# Fitting a minibinder to a nuclear transport factor 2 family protein

A phenylalanine on a β-strand offers its ring between two valines, forming a nonpolar patch with a polar rim. This site belongs to our target, a nuclear transport factor 2 family protein from Pseudomonadota.

Target sequence: MSTARELLVEFFDCLRNLNTSVDRCVELFADDGVFEFPYLPTVGLDGRFQGKAEIRGVLELIRSNFVSFTLSKIDIHELKDGSGLFTEYHSECFVGGTERVYAQDYVSRLVVENGKIKLLREYLNVILTARALLPNGLADVPESALAMKG

Starting binder, 71 residues: MEDQEGYTDEELLEIVENVIDSVLDMLDNADGVDPEYVRRTREYLKKLKKLRAKVLRRIRRSRRGRGGRRR

Co-folded model of the target and the binder:
């Protein structure tokens, strides 16, 4: 069964090759696995994808809208009990729809269960995300999202 | 509004050059890749090169305006 580190390495390889890897990437996840971005709703974007169908959907959106992921400064912190890891990394790409580059640092949590990704949680800079992905940058952030309902 | 707030022009140039290098590497290894994906990627490379040129012009204008030495 795959370890948390092996699953993360495969996931990163999929991101670098999304033109051919969406099916392979989906299969890294458990049937009830979760791919999520807890802070994306802050800028009006969906941030939680549960189950393989939703995960495929977001991977296809990434494939369609982003080109040429570089991944660097990868630092991996495995839990001693083998249940998962945290990782830090830097990523850069081009966003076709906005014609902007998108570059930032991530912190991610990966939980493994029965050799599959049970949870992949990505923490990101929402200001850089909004500036890169939203048609008018920060001006497109919904006012209700700015209220920080919590 | 500038094309990409959130980065200095020097940071933006570095990011754009890194992404261009990655795109060129992918295109150099594109044997067997879906032709539509390759075509779209070449289109994006053209846009990346235009962005690089724009950022370079901004940097050069800023340096000339300050009377800096040539290197």
């Amino acid at each position: 069964m795959s370890t948390a580190r092996e699953l993360l390495v495969e996931f990163f390889d999929c991101l670098r090759n999304l033109n051919t890897s969406v099916d392979r990437c989906v299969e890294l996840f458990a049937d009830d696995g979760v791919f999520e971005f807890p802070y994306l709703p802050t800028v009006g974007l969906d941030g939680r994808f549960q189950g393989k169908a939703e995960i495929r959907g977001v991977l296809e959106l990434i494939r369609s809208n982003f080109v040429s992921f570089t991944l660097s400064k990868i630092d991996i912190h495995e839990l001693k009990d083998g249940s998962g890891l945290f990782t830090e990394y830097h990523s850069e790409c081009f966003v076709g729809g906005t014609e902007r580059v998108y570059a930032q640092d991530y912190v991610s949590r990966l939980v493994v269960e029965n050799g599959k990704i049970k949870l992949l949680r990505e923490y990101l800079n929402v200001i850089l995300t909004a500036r890169a992905l939203l048609p008018n940058g920060l001006a497109d952030v919904p006012e209700s999202a700015l209220a920080m309902k919590g | 509004m500038e094309d990409q707030e959130g980065y200095t022009d020097e940071e933006l140039l570095e990011i754009v050059e890194n992404v261009i290098d990655s795109v060129l590497d992918m295109l150099d290894n594109a044997d067997g890749v879906d032709p539509e994906y390759v075509r779209r990627t070449r289109e994006y490379l053209k846009k990346l090169k235009k962005l690089r040129a724009k950022v370079l012009r901004r940097i050069r204008r800023s340096r000339r305006g300050r009377g800096g030495r040539r290197r």

All structures and binding outcomes here are computed, and none has been checked by experiment.

The patch consists of target Phe94, Val67 and Val101. The binder covers it with Ile15, Val16 and Val19 from helix 1 and Thr41, Tyr44, Lys47 and Leu48 from helix 2, while Gln4 in its N-terminal loop hydrogen-bonds to the target's Val101 backbone. Mutations are always in the binder. Each variant is compared with its parent, the best design so far, and replaces it only by ranking better.

## Helix 2 and the polar rim

Tyr37Glu/Ser62Gly ranks about level with the parent. Glu37 keeps the tyrosine's packing against target Asn19 and adds a salt bridge to target Arg63, while position 62 has no lasting contact either way. An exposed ion pair competes with water, which may be why this one brings no evident gain.

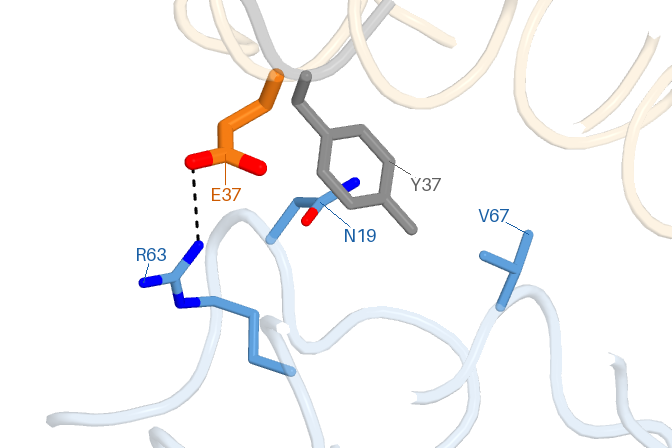
Tyr37Glu, with the old side chain in gray, the new one in orange, and target Asn19, Arg63 and Val67 in blue. Here and below, any dashes link polar atoms that lie close in one sampled model; the text goes by what most predictions agree on, which may be fewer bonds.

Val23Thr/Tyr44Arg/Leu51Lys leaves predicted affinity essentially unchanged. Thr23 adds a side-chain hydrogen bond to target Ser68 as binder Ser22 loses its bonds there, and position 51 stays peripheral. Arg44 covers target Val67, Phe94 and Gly96 as the tyrosine does, and also bonds to the Ser64 backbone, suggesting that a long side chain can stand in for the ring.

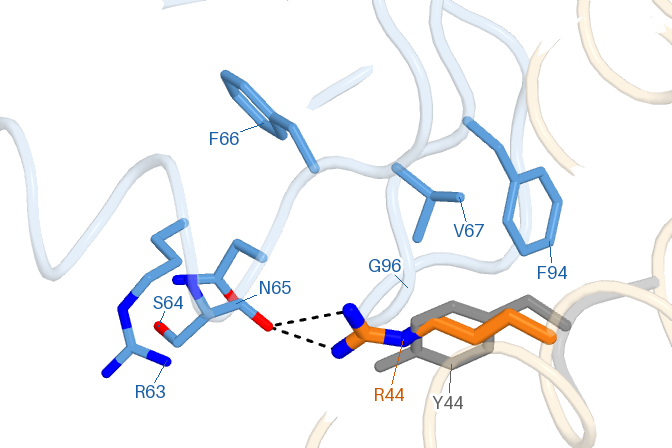
Tyr44Arg beside target Ser64, Val67, Phe94 and Gly96.

Asp34Gly/Arg40Trp ranks far worse. In the parent, loop residue Asp34 grazes target Arg63, while Arg40 bonds to that residue's backbone and rests against target Ser64. The variant cannot be placed reliably, so its contacts offer no explanation. A bulky indole or a more flexible loop could be responsible.

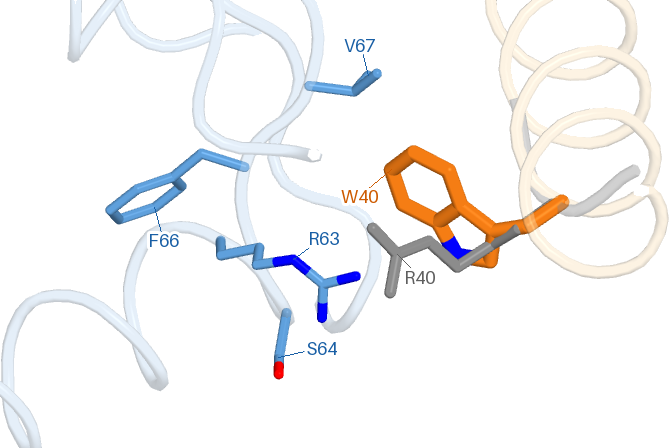
Arg40Trp laid onto the parent's pose, near target Arg63, Ser64 and Val67.

## The N-terminal loop and the Ser68 edge

Gln4Asn/Val23Ala/Met26Glu is predicted to bind more tightly and becomes the parent. On helix 1, Met26 has no stable contact, whereas Glu26 packs against target Ser68 and hydrogen-bonds to it. The smaller Ala23 keeps only a backbone bond to that serine, and Asn4 retains the bond to the target's Val101 backbone. Binder Tyr7 also settles against Val101. A carboxylate suits a serine hydroxyl, although the three mutations share the credit.

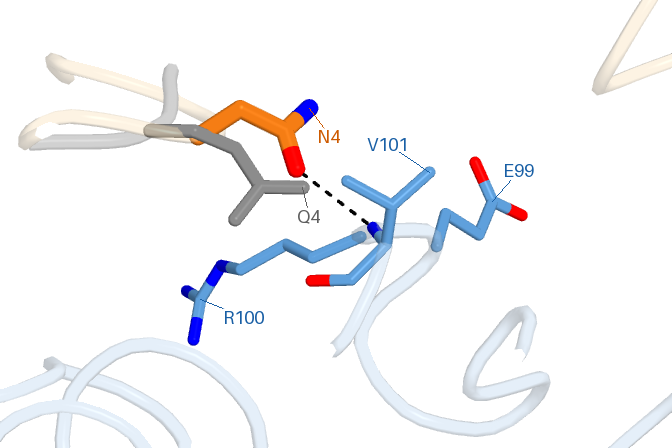
Gln4Asn alongside target Glu99, Arg100 and Val101.

With Glu5Arg/Arg40Glu/Tyr44Ile, predicted affinity decreases sharply. Ile44 still meets target Val67 and Phe94 but misses Gly96, and Glu40 loses the arginine's light touch on target Ser64. Arg5 gains a backbone hydrogen bond to target Arg131. Shorter reach at position 44 or either charge reversal may account for the loss.

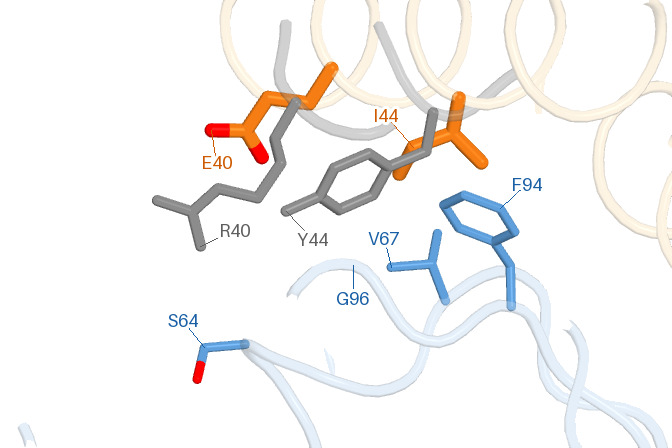
Tyr44Ile and Arg40Glu with target Ser64, Val67, Phe94 and Gly96.

Asn4Phe/Glu26Leu is predicted to bind much more weakly. Phe4 leaves target Arg100 and Val101 and merely brushes Arg131, while Leu26 lets go of target Ser68. Neither new side chain can replace the old hydrogen bonds, so the variant probably suffers from losing two polar anchors at once.

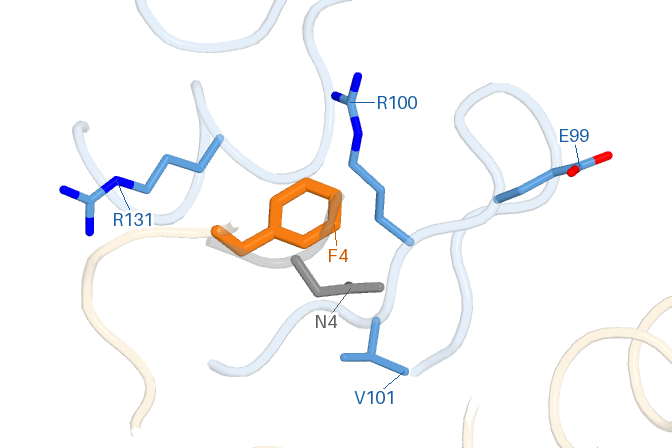
Asn4Phe with target Arg100, Val101 and Arg131.

## The nonpolar patch and its borders

Arg40Thr/Leu48Ile/Leu51Phe ranks far below the parent. On helix 2, Ile48 adds target Val67 to its Phe94 contact, and Phe51 lies against target Phe94 and Val101, where the leucine hardly reaches. However, binder Val19 and Tyr44 both lose Phe94, and Thr40 makes no lasting contact. The new packing may displace better packing that is already there.

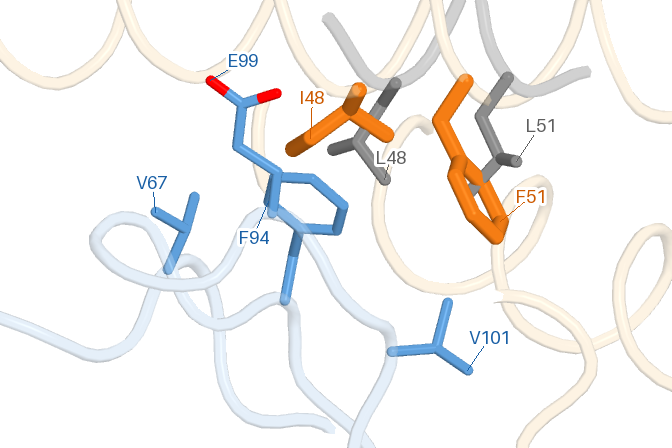
Leu48Ile and Leu51Phe around target Val67, Phe94 and Val101.

For Leu12Trp/Val19Trp/Val33Leu, predicted affinity falls steeply, and no dependable binding mode emerges. In the parent, Val19 sits against target Glu92, Cys93 and Phe94, Leu12 skims target Val101, and loop residue Val33 meets target Asn19 and Thr20. There is plausibly too little room for two indoles between helix 1 and the strands.

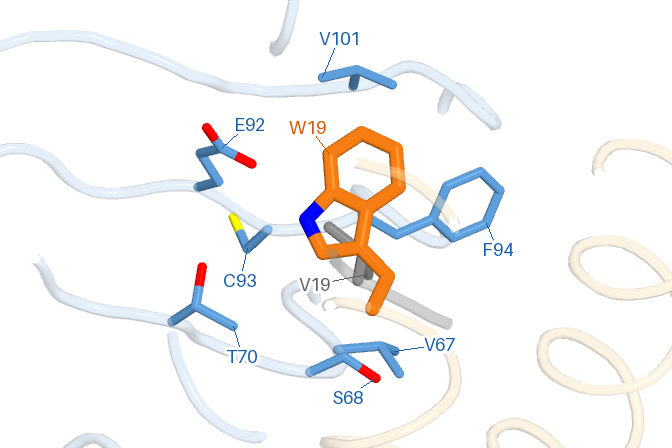
Val19Trp with target Glu92, Cys93, Phe94 and their neighbors.

Ile15Ala/Glu26Tyr ranks much worse. Ile15 spans target Glu92, Val101 and Ala103, but the alanine methyl reaches only Glu92. Tyr26 bonds to target Asn19 in place of Ser68, and the N-terminal loop loses packing on target Arg100 and Val101. Thinner nonpolar cover and the missing serine bond may both contribute.

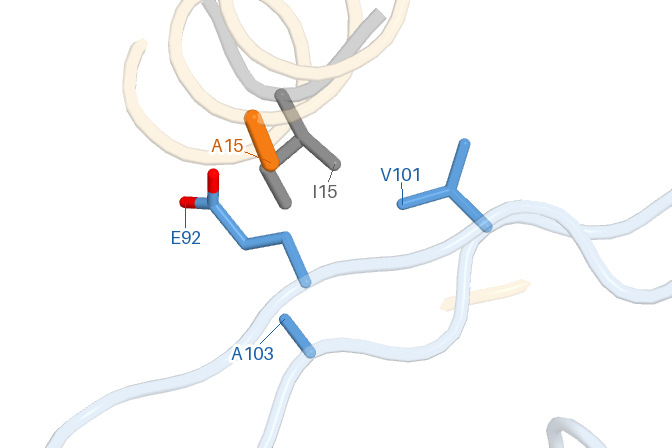
Ile15Ala opposite target Glu92, Val101 and Ala103.

Asn4Gln/Glu26Met/Lys49Arg is predicted to bind more weakly. Gln4 preserves the bond to the target's Val101 backbone, and position 49 stays out of the interface, but Met26 gives up target Ser68. This points toward Glu26 as a useful part of the earlier gain, though binder Tyr7 and Val33 also lose packing.

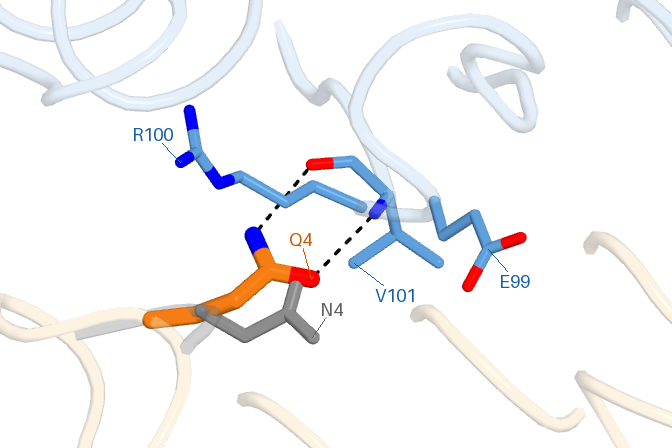
Asn4Gln next to target Glu99, Arg100 and Val101.

## Around target Arg63 and Ser64

With Tyr37Asp/Arg40Lys, predicted affinity increases, and this variant becomes the parent. Tyr37 only leans on target Asn19 and Arg63, whereas Asp37 keeps the first contact and forms a salt bridge with the arginine. Lys40 turns a glancing contact with target Ser64 into a hydrogen bond to its backbone. Since Glu37 makes the same bridge in an earlier variant without a gain, the benefit may depend on Lys40, aspartate's shorter reach or the changed background.

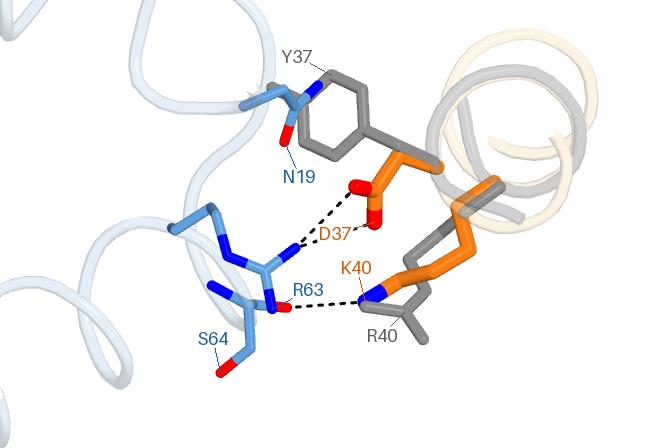
Tyr37Asp and Arg40Lys facing target Asn19, Arg63 and Ser64.

Asn4Tyr/Asp37Arg ranks far worse than this new parent. Tyr4 still rests on target Arg100 but lacks the bond to the Val101 backbone. Arg37 hydrogen-bonds to target Asn19 and the Arg63 backbone at the expense of the salt bridge. A positive side chain is probably a poor neighbor for that arginine.

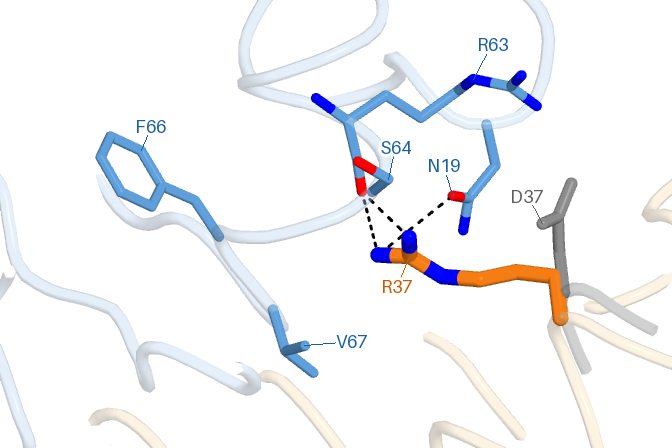
Asp37Arg among target Asn19, Arg63, Ser64 and Val67.

Leu12Gly/Lys47Arg is predicted to bind far more weakly, and the binder sits differently on the target. Leu12 in the parent packs against target Val101, which Gly12 scarcely reaches, and glycine may also loosen helix 1. Lys47 pairs with target Glu99, whereas Arg47 ends up bonded to the backbone of target Arg63, close to a like charge. Either mutation could drive the shift.

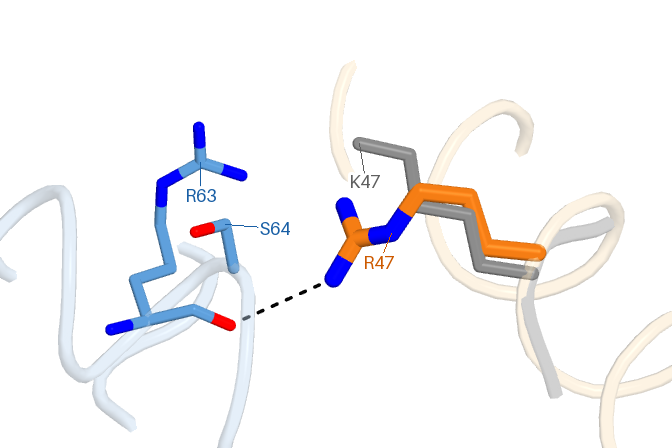
Lys47Arg near target Arg63 and Ser64, with the parent laid onto the variant's pose.

## Helix 1 from target Ser68 to Val101

Predicted affinity decreases with Ala23Val/Glu26Phe/Asp37Glu. Glu37 preserves the bridge to target Arg63. The parent's Glu26, however, bonds to both target Asn19 and Ser68, and Phe26 only grazes Asn19. Val23 makes a backbone bond to Ser68, while binder Ser22 rearranges its own bonds. The lost carboxylate at position 26 is a likely contributor.

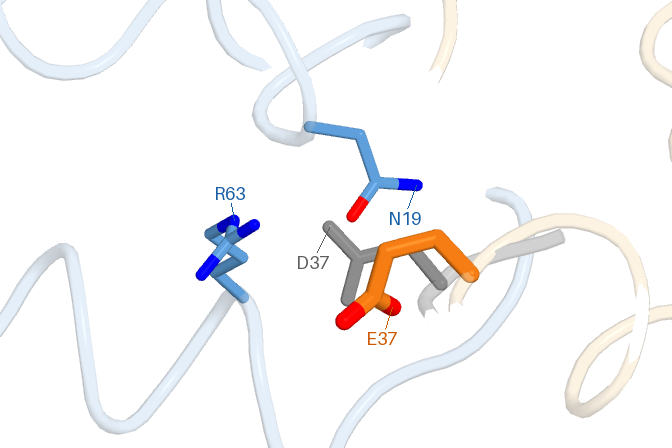
Asp37Glu beside target Asn19 and Arg63.

Met1Ser/Glu26Asp ranks about the same, so the parent stays. Position 1 has no steady partner before or after. Asp26 keeps the hydrogen bond to target Ser68 and exchanges the Asn19 bond for a salt bridge with target Arg16. Either acid appears to serve here.

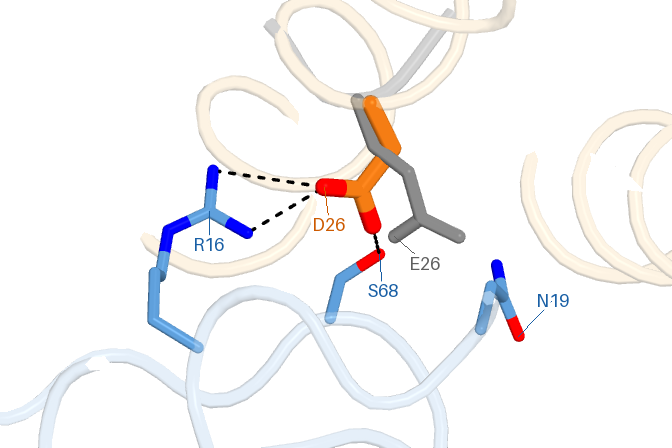
Glu26Asp with target Arg16, Asn19 and Ser68.

Leu12Val/Leu51Ala brings a large drop in predicted affinity. Locally little is lost, as Val12 still meets target Val101 and Ala51 touches target Phe94. Elsewhere, despite two new hydrogen bonds, binder Val19 leaves target Glu92, Ser22 loses its bond to the target's Ser68 backbone, and Lys47 loses its bridge to target Glu99. The leucines may help hold the helices in position.

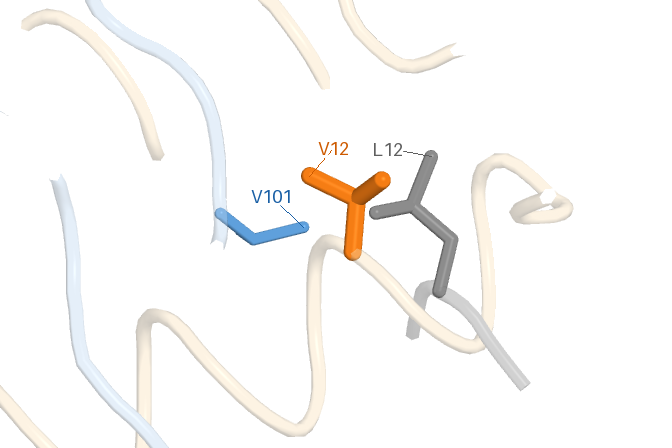
Leu12Val against target Val101.

Asn4Gln/Ser22Gly/Asp37Arg ranks worse. Gln4 maintains the loop's bond to the target, but Gly22 loses the serine's bonds to the backbone of target Ser68 and Phe69, and binder Glu26 also loses its Ser68 bond. Arg37 again forfeits the bridge to target Arg63. New backbone bonds from binder Val19 and Ala23 to Ser68 apparently do not compensate.

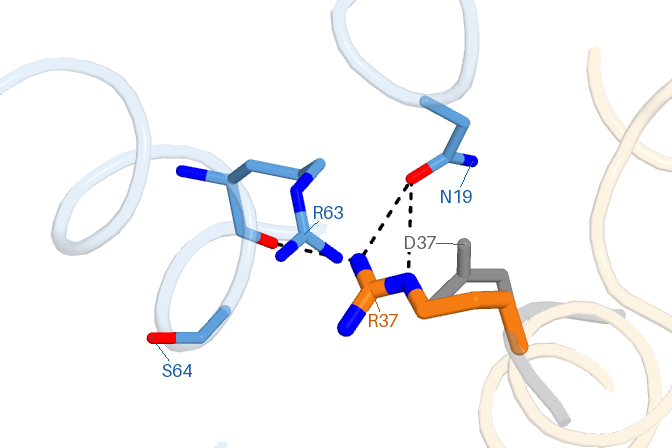
Asp37Arg near target Asn19, Arg63 and Ser64.

Met1Leu/Ala23Leu is predicted to bind much more weakly. Position 1 remains free of steady contacts. Leu23 packs against target Val67 and Ser68, where alanine makes only slight contact, but binder Ser22 trades its two bonds to the target backbone for one to the Ser68 side chain. The extra bulk may hold helix 1 away from this loop.

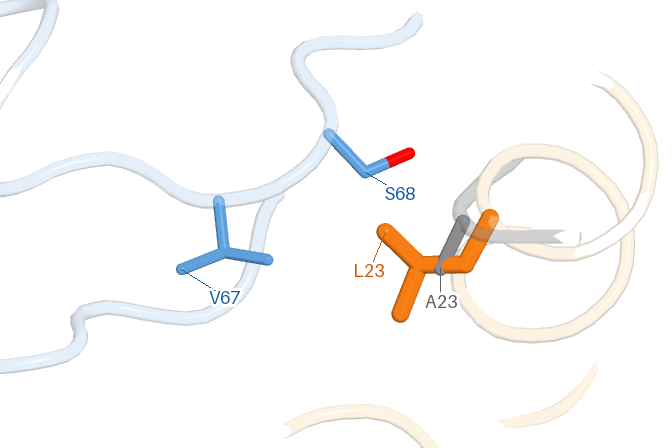
Ala23Leu beside target Val67 and Ser68.

## The interface as a whole

The best design carries Gln4Asn/Val23Ala/Met26Glu/Tyr37Asp/Arg40Lys and ranks far better than the start, with a confidently predicted interface.

Final sequence: MEDNEGYTDEELLEIVENVIDSALDELDNADGVDPEDVRKTREYLKKLKKLRAKVLRRIRRSRRGRGGRRR

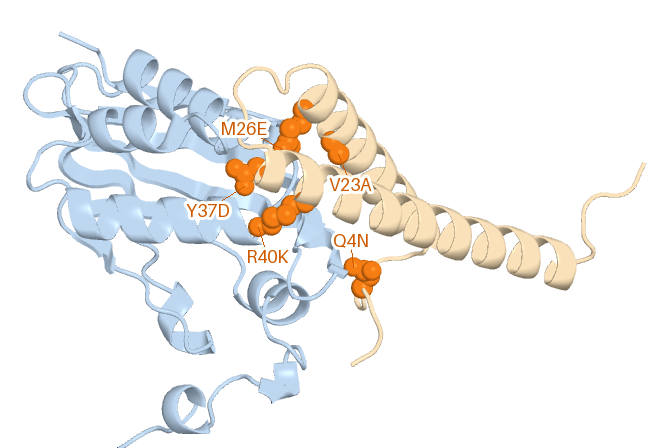
The final complex, with the target in pale blue, the binder in pale orange and side chains that differ from the start as orange spheres.

The predictions favor keeping the nonpolar center as it is: binder Leu12, Ile15 and Val19 along the target's strands, Leu48 on target Phe94, and a long side chain such as Tyr44 reaching from target Val67 to Gly96. Variants that enlarge or shrink the aliphatic residues at positions 12, 15, 19 and 51 rank far worse, although each carries several mutations.

Around that center, they favor matched polar partners. An amide at binder position 4 bonds to the target's Val101 backbone, with binder Tyr7 packed nearby. Ser22, a small residue at 23 and an acid at 26 fit the target's Ser68 loop. On helix 2, Asp37 pairs with target Arg63, Lys40 with the target's Ser64 backbone, and Lys47 with target Glu99. The predictions argue against aromatics at 4, leucine at 23, nonpolar or aromatic residues at 26, arginine at 37, and added packing that displaces existing contacts.